Researcher: The target is an NADPH-dependent FMN reductase from Chitinophaga, possibly just one domain, and the binder is a 69-residue minibinder.

Target sequence: MSILLLAGSNSQQSINQSLAATVAGMLPAMEHTLLSLRDFPLPMYSPDEEKEQGIPENVFRLKEILDSASGLVVAVPEHNGSVPAFFKNTLDWISRAARNYRILSNKPVLLLSASPGGGGTIAITHAEVILQRLGATITGKFTVSYFFQHAEIHQSAAVFKEPALQEQLAAAVAQFVDHLKMKTA

Starting design: MKRKYKGKIIKAMKSEKSDDYYLTILATYIDENGKEKEQVFVLKAPEKDLEKSLKEFLEEGNIELIKEE

Computed backbone of the complex, before any changes:
């Protein structure tokens, strides 16, 4: 049983990567991997790119990692009222390599979003629709707007200032873990 | 190859809904390349069993609390 955690961001200074790291630190008894999508650059998907260059090696690397994971924690920033373009592009490429099945079929997913401003909720809504079409089971959602009013970043992880937000996150994580345990039983 | 962490508790927050605490531990470990890396842990622990829950969490995570000043 292994958990994959990542942000839908390719920025070095991602508050969503920091939020994913906080969740990783709530799971010390469980095998988990905090992944940076910055390590898996991909060109913009197009049918012409695929025909001329084939499916990039990084797509197969990501597919293998996703296939081996028992569940995912995905922290997605909001860009223009949706998920980031590169995040969607990554999913588009991976679906090309997983032609005979949906890449997230029967895979529990915990969705998170942190925003420095008022966003997050719309990105979560869009990510939910996208990931469900790829077969995911969304076990829970957690959003924090105005991130720096509610949290600080310590050692690349979010540390909340008030217990109510930490408690909401903990509840979502507990539900996610429960889904993982039911699938393996 | 279980990582070994050295950590310090930096925050304790009392739940508003229960008698649980959320303890935040700032920790470090040495990676396979010899570089110091950082990790934050968050433990949920009931007040009545705080010390026991902390001990179990530290054992499960291979975390040694460092005592300072």

How does it sit?

Modeller: All structures and binding outcomes here come from computation, not measurement. The binder lays its sheet against the target, with its Val42 making a backbone hydrogen bond to target Gly25. Its Phe41, Phe57 and Glu60 rest on the stretch from Gly25 to Ala29. Its first three strands also cover target Gln155 to Glu167, where binder Lys11 hydrogen-bonds to the Phe160 backbone and Ser15 to Glu167.

Researcher: Replacements always refer to the binder, and the parent is the best design so far. Ala27 grazes target Gln155, while Val42 lies against Met26 and Gln166. Does A27V+V42A make the binder stick better?

Modeller: No, predicted binding is worse. Val27 has no lasting contact, and Ala42 keeps only the backbone bond. The binder's helix also loses target Pro28 and Ala29. Reduced packing may explain it, though either replacement could be responsible.

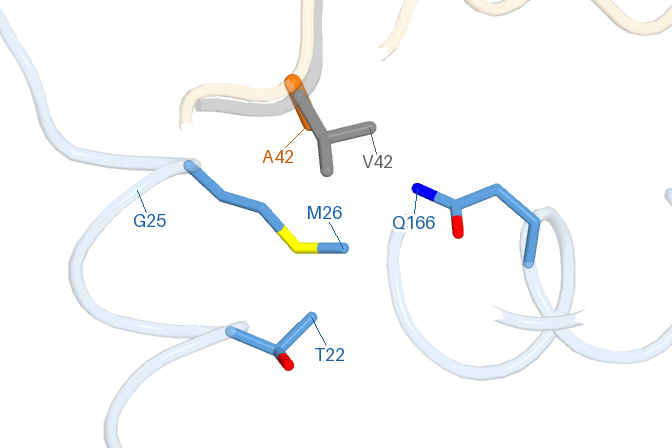
V42A near target Gly25, Met26 and Gln166, with the old side chain gray, the new one orange and target residues blue. The close-ups each come from a single predicted structure, whose polar contacts are dashed; the text counts only contacts that most of the models share.

Researcher: Tyr22 rests on target Gln166 and Glu167, and Leu26 on Gln155. Does Y22T+L26Y help or harm?

Modeller: It harms predicted binding greatly, and no reliable pose emerges. Threonine probably cannot cover the target helix as the tyrosine ring does.

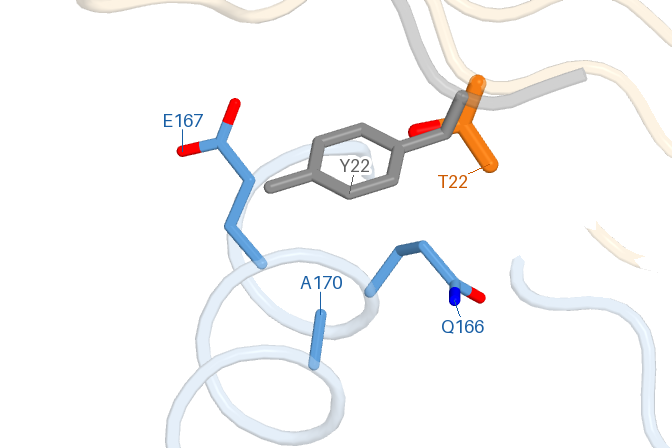
Y22T beside target Gln166, Glu167 and Ala170.

Researcher: Ser15 bonds to target Glu167, Ala27 brushes Gln155, and Glu60 touches Ala29. Would S15Y+A27L+E60D outcompete the parent?

Modeller: No, it is predicted to lose badly, with no convincing placement. Tyrosine keeps a hydroxyl but holds it much farther out, which may spoil the bond to Glu167.

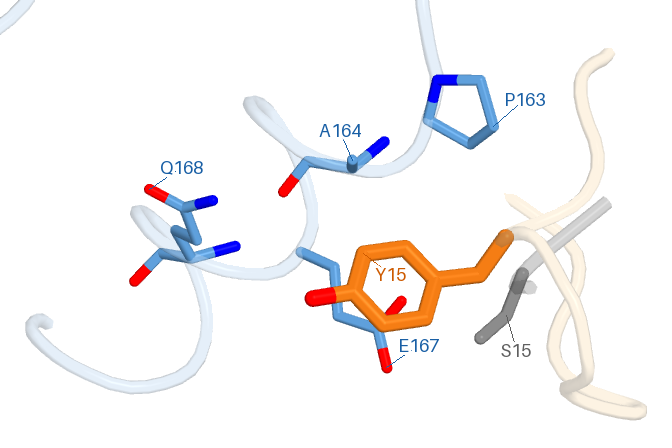
S15Y overlaid on the parent's pose, near target Pro163 and Glu167.

Researcher: Y22H+A27P again alters the ring over target Gln166 and Glu167 and the alanine near Gln155. Better binder, worse or equivalent?

Modeller: Far worse in the prediction, without a settled pose. Histidine is a smaller ring, and proline lacks the backbone NH that strands use for pairing, so the sheet itself may suffer.

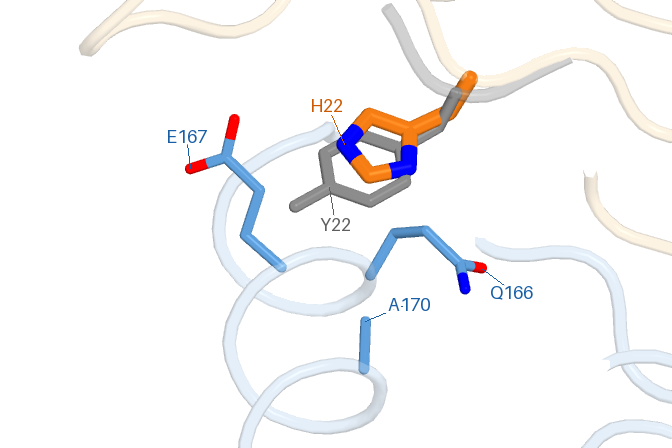
Y22H beside target Gln166, Glu167 and Ala170.

Researcher: Glu16 touches target Pro163, Thr28 skims Gln155, and Val40 sits on Ala157. Would E16W+T28E+V40Q lose grip?

Modeller: Yes, its modelled grip loosens sharply, leaving no dependable pose. Threonine and valine both favor strands, and longer polar replacements may weaken the sheet or fit poorly against Ala157.

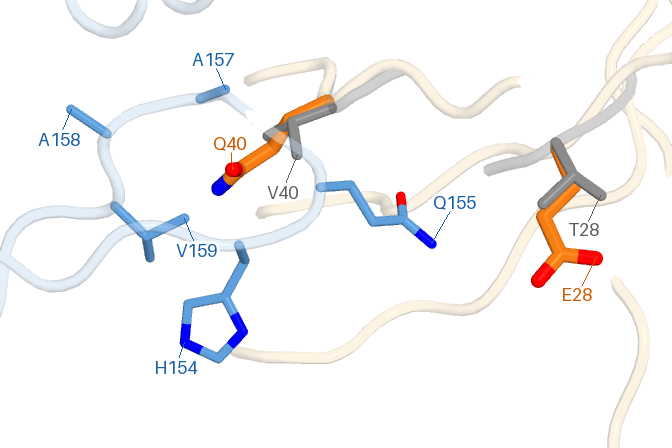
V40Q and T28E overlaid on the parent's pose, near target Gln155, Ala157 and Val159.

Researcher: Lys14 just reaches target Pro163, while Leu43 and Lys52 make no regular contact. Does K14Q+L43A+K52E improve binding?

Modeller: Yes, predicted binding improves greatly, and this becomes the parent. Gln14 still only grazes Pro163, Ala43 and Glu52 stay off the interface, and binder Glu16 loosens its contact with Pro163. The contacts do not explain the gain.

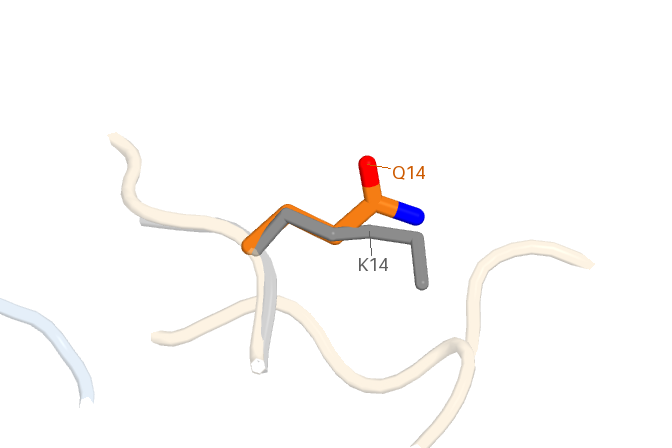
K14Q, with no target residue near enough to draw.

Researcher: Ser18 brushes target Glu167, Val40 meets Ala157, and Phe57 lies on Pro28. Does S18R+V40I+F57L help or harm?

Modeller: It does considerable harm to computed binding. Ile40 reaches His154 as well as Ala157, but Arg18 and Leu57 hold no lasting contact. Binder Lys11 also leaves Val159, and Ser15 loses its bond to Glu167. Aromatic rings pack well on proline, so removing Phe57 may contribute.

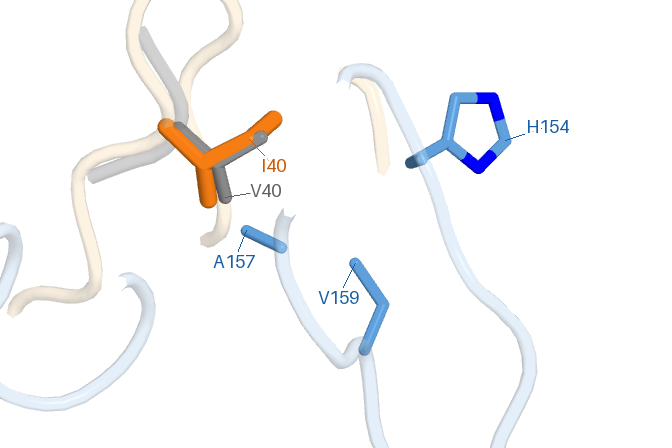
V40I beside target His154, Ala157 and Val159.

Researcher: In this parent, Met13 contacts target Phe160, Glu162, Pro163 and Gln166, Glu16 skims Pro163, and Leu26 has no steady partner. Would M13L+E16K+L26F outcompete it?

Modeller: Yes, it is expected to win, and it is carried forward. Leu13 lies along Lys161 to Pro163, Lys16 stays clear, and Phe26 covers His154 and Gln155. Binder Ser18 gains a hydrogen bond to Glu167, and Val40 reaches Gln155. The broad ring plausibly fills a gap that leucine left, though its share is not isolated.

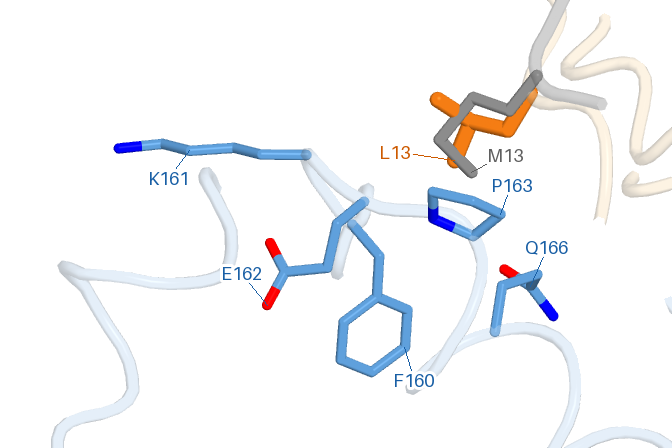
M13L beside target Phe160 to Pro163 and Gln166.

Researcher: Neither Ile30 nor Leu50 regularly touches the target. Is I30E+L50P better, worse or equivalent?

Modeller: Much worse by prediction, with no trustworthy pose. Proline disrupts helices and glutamate puts a charge where a hydrophobic strand residue was, so I suspect damage to the binder's fold.

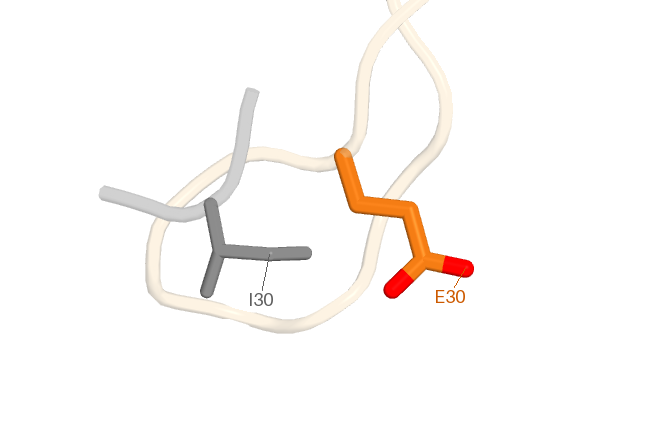
I30E overlaid on the parent's pose, with no target residue close enough to show.

Researcher: Phe41 rests on target Gly25 and Pro28, and Leu58 has no stable contact. Would F41L+L58A lose grip?

Modeller: No, its predicted grip tightens, making it the parent. Leu41 touches only Gly25, and Ala58 stays off the target. Binder Tyr5 now meets Pro28, while Arg3 and Gln39 hydrogen-bond to His32. Val42 gives up Gln166, and Glu60 eases off Ala29. The smaller side chains may let this edge settle closer to His32.

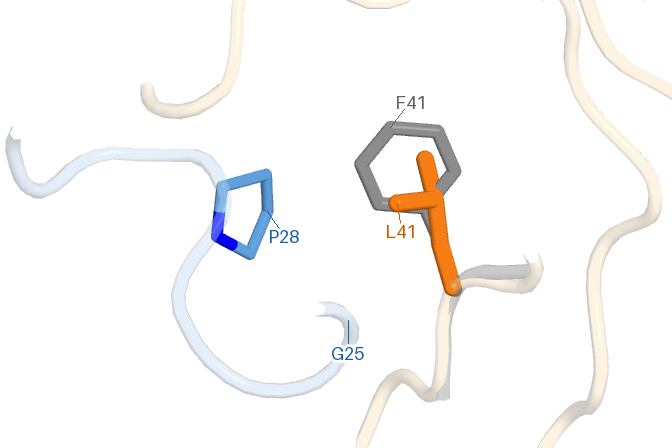
F41L beside target Gly25 and Pro28.

Researcher: Ser15 bonds to target Glu167, Val40 lies on Gln155 and Ala157, and Glu60 grazes Ala29. Does S15Q+V40K+E60A stick better?

Modeller: No, modelled binding is far worse and the placement is uncertain. Lysine brings length and charge to a largely nonpolar spot, and glutamine may be too long to reproduce serine's bond.

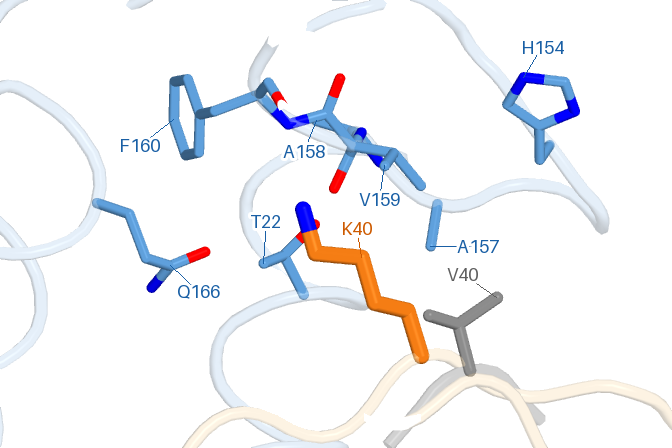
V40K overlaid on the parent's pose, near target His154, Ala157 and Val159.

Researcher: Lys17 brushes target Glu167, Val40 contacts Gln155 and Ala157, and Leu41 sits on Gly25. Does K17Q+V40T+L41Y help or harm?

Modeller: It harms the prediction severely, yielding no credible pose. Threonine has valine's shape but adds a hydroxyl that may lack a partner. Restoring a ring at 41 or removing a positive charge near Glu167 could also matter.

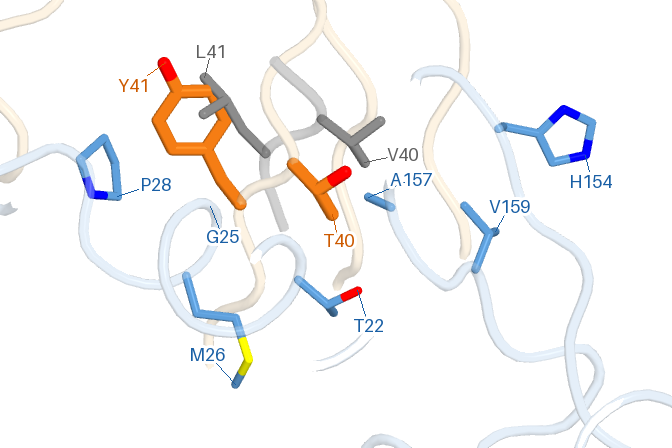
V40T and L41Y overlaid on the parent's pose, near target Gly25, Pro28 and Ala157.

Researcher: Leu13 lines target Lys161 to Pro163, Phe26 covers His154 and Gln155, and Leu41 meets Gly25. Would L13Y+F26N+L41F outcompete the parent?

Modeller: No, it is expected to lose by a wide margin. Tyr13 trades Lys161 for Gln166, and Asn26 only skims its partners. Phe41 regains Pro28, but binder Tyr5 loses it, and the bonds from Arg3 to His32 and Lys11 to Phe160 disappear. The binder seems to shift despite some added packing.

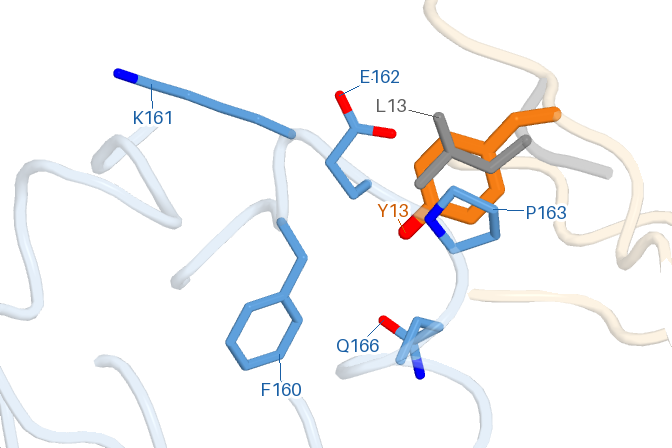
L13Y beside target Lys161, Glu162, Pro163 and Gln166.

Researcher: V40W+L41Y replaces the valine on target Gln155 and Ala157 and the leucine on Gly25. Better, worse or equivalent?

Modeller: A far worse binder, as computed. Trp40 adds packing on His154 and a hydrogen bond to Ser156, and Tyr41 lies on Pro28 instead of Gly25. Yet the same Arg3, Tyr5 and Lys11 interactions vanish. Bulk here probably gains local contact at the expense of the overall fit.

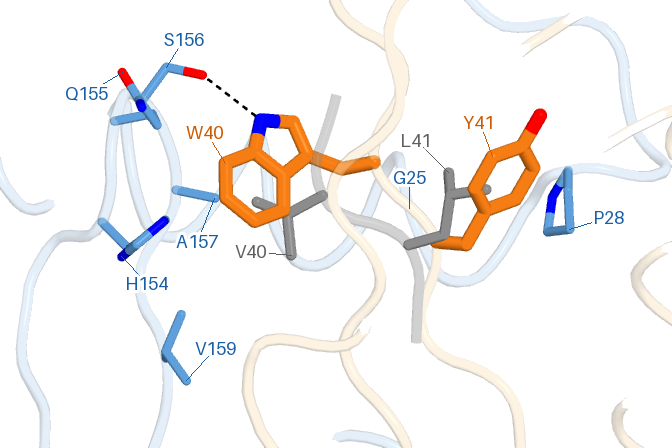
V40W and L41Y near target Gly25, Pro28 and His154 to Ala157.

Researcher: Phe26 lies over target His154 and Gln155, while Val42 bonds to Gly25 and touches Met26. Would F26V+V42A lose grip?

Modeller: Yes, its predicted grip loosens greatly. Ala42 keeps both interactions this time, but Val26 only grazes His154. Binder Ile10 and Val40 pick up His154, while Ser18 loses Glu167 and Tyr22 loses Ala170. The missing ring is a likely cause, although V42A also appeared in an earlier losing variant.

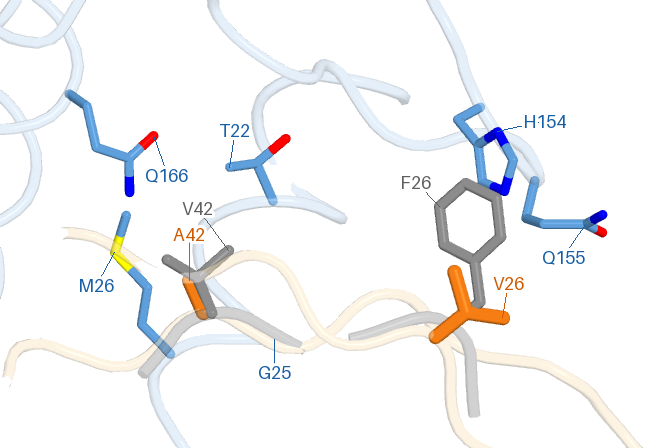
V42A and F26V near target Gly25, Met26, His154 and Gln155.

Researcher: Phe57 and Ile63 rest on target Pro28, and Gly61 brushes Pro28 and Ala29. Does F57L+G61W+I63R improve binding?

Modeller: No, predicted binding falls steeply, with no reliable arrangement. Tryptophan may not fit where glycine did, and leucine and arginine probably weaken the hydrophobic cover over Pro28.

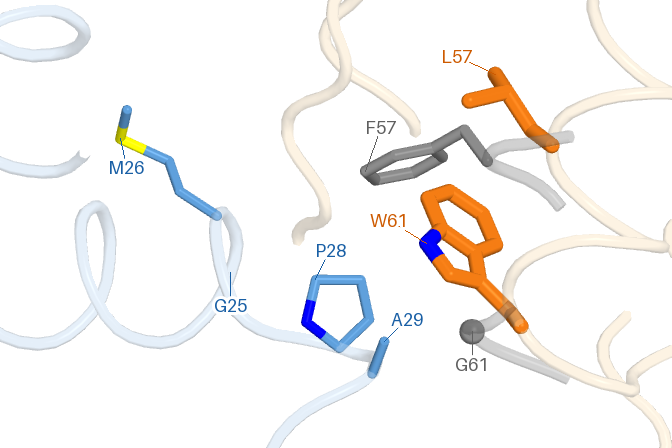
G61W and F57L near target Gly25, Met26, Pro28 and Ala29.

Researcher: Which design is best overall?

Modeller: The one carrying M13L+K14Q+E16K+L26F+F41L+L43A+K52E+L58A. It is predicted to bind far better than the start, with a confidently modelled interface.

Final design: MKRKYKGKIIKALQSKKSDDYYLTIFATYIDENGKEKEQVLVAKAPEKDLEESLKEFAEEGNIELIKEE

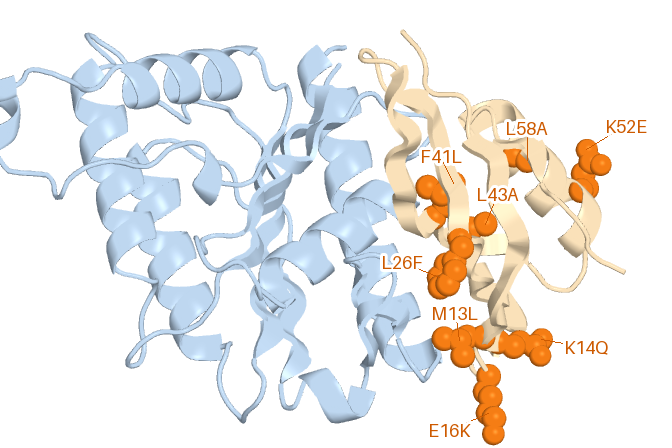
The final complex, with the target pale blue, the binder pale orange and side chains that differ from the start as orange spheres.

Researcher: What does this target want from a binder?

Modeller: Replacements came in groups, so individual preferences are inferred. The predictions favor a backbone bond from binder Val42 to target Gly25, flanked by modest hydrophobic side chains: Val40 on Gln155 and Ala157, and Leu41 on Gly25. They favor aromatic rings at binder 22, over Gln166, Glu167 and Ala170, and at 26, over His154 and Gln155. Binder Leu13 suits the Lys161 to Pro163 stretch, while Tyr5, Phe57 and Ile63 cover Pro28.

For hydrogen bonds, they favor small serines at binder 15 and 18 facing Glu167, Lys11 on the Phe160 backbone, and Arg3 and Gln39 on His32. They disfavor larger or polar residues at 40, restoring a ring at 41, shrinking 22, 26, 42 or 57, enlarging 15 or 27, and putting proline in the binder's strands or helix.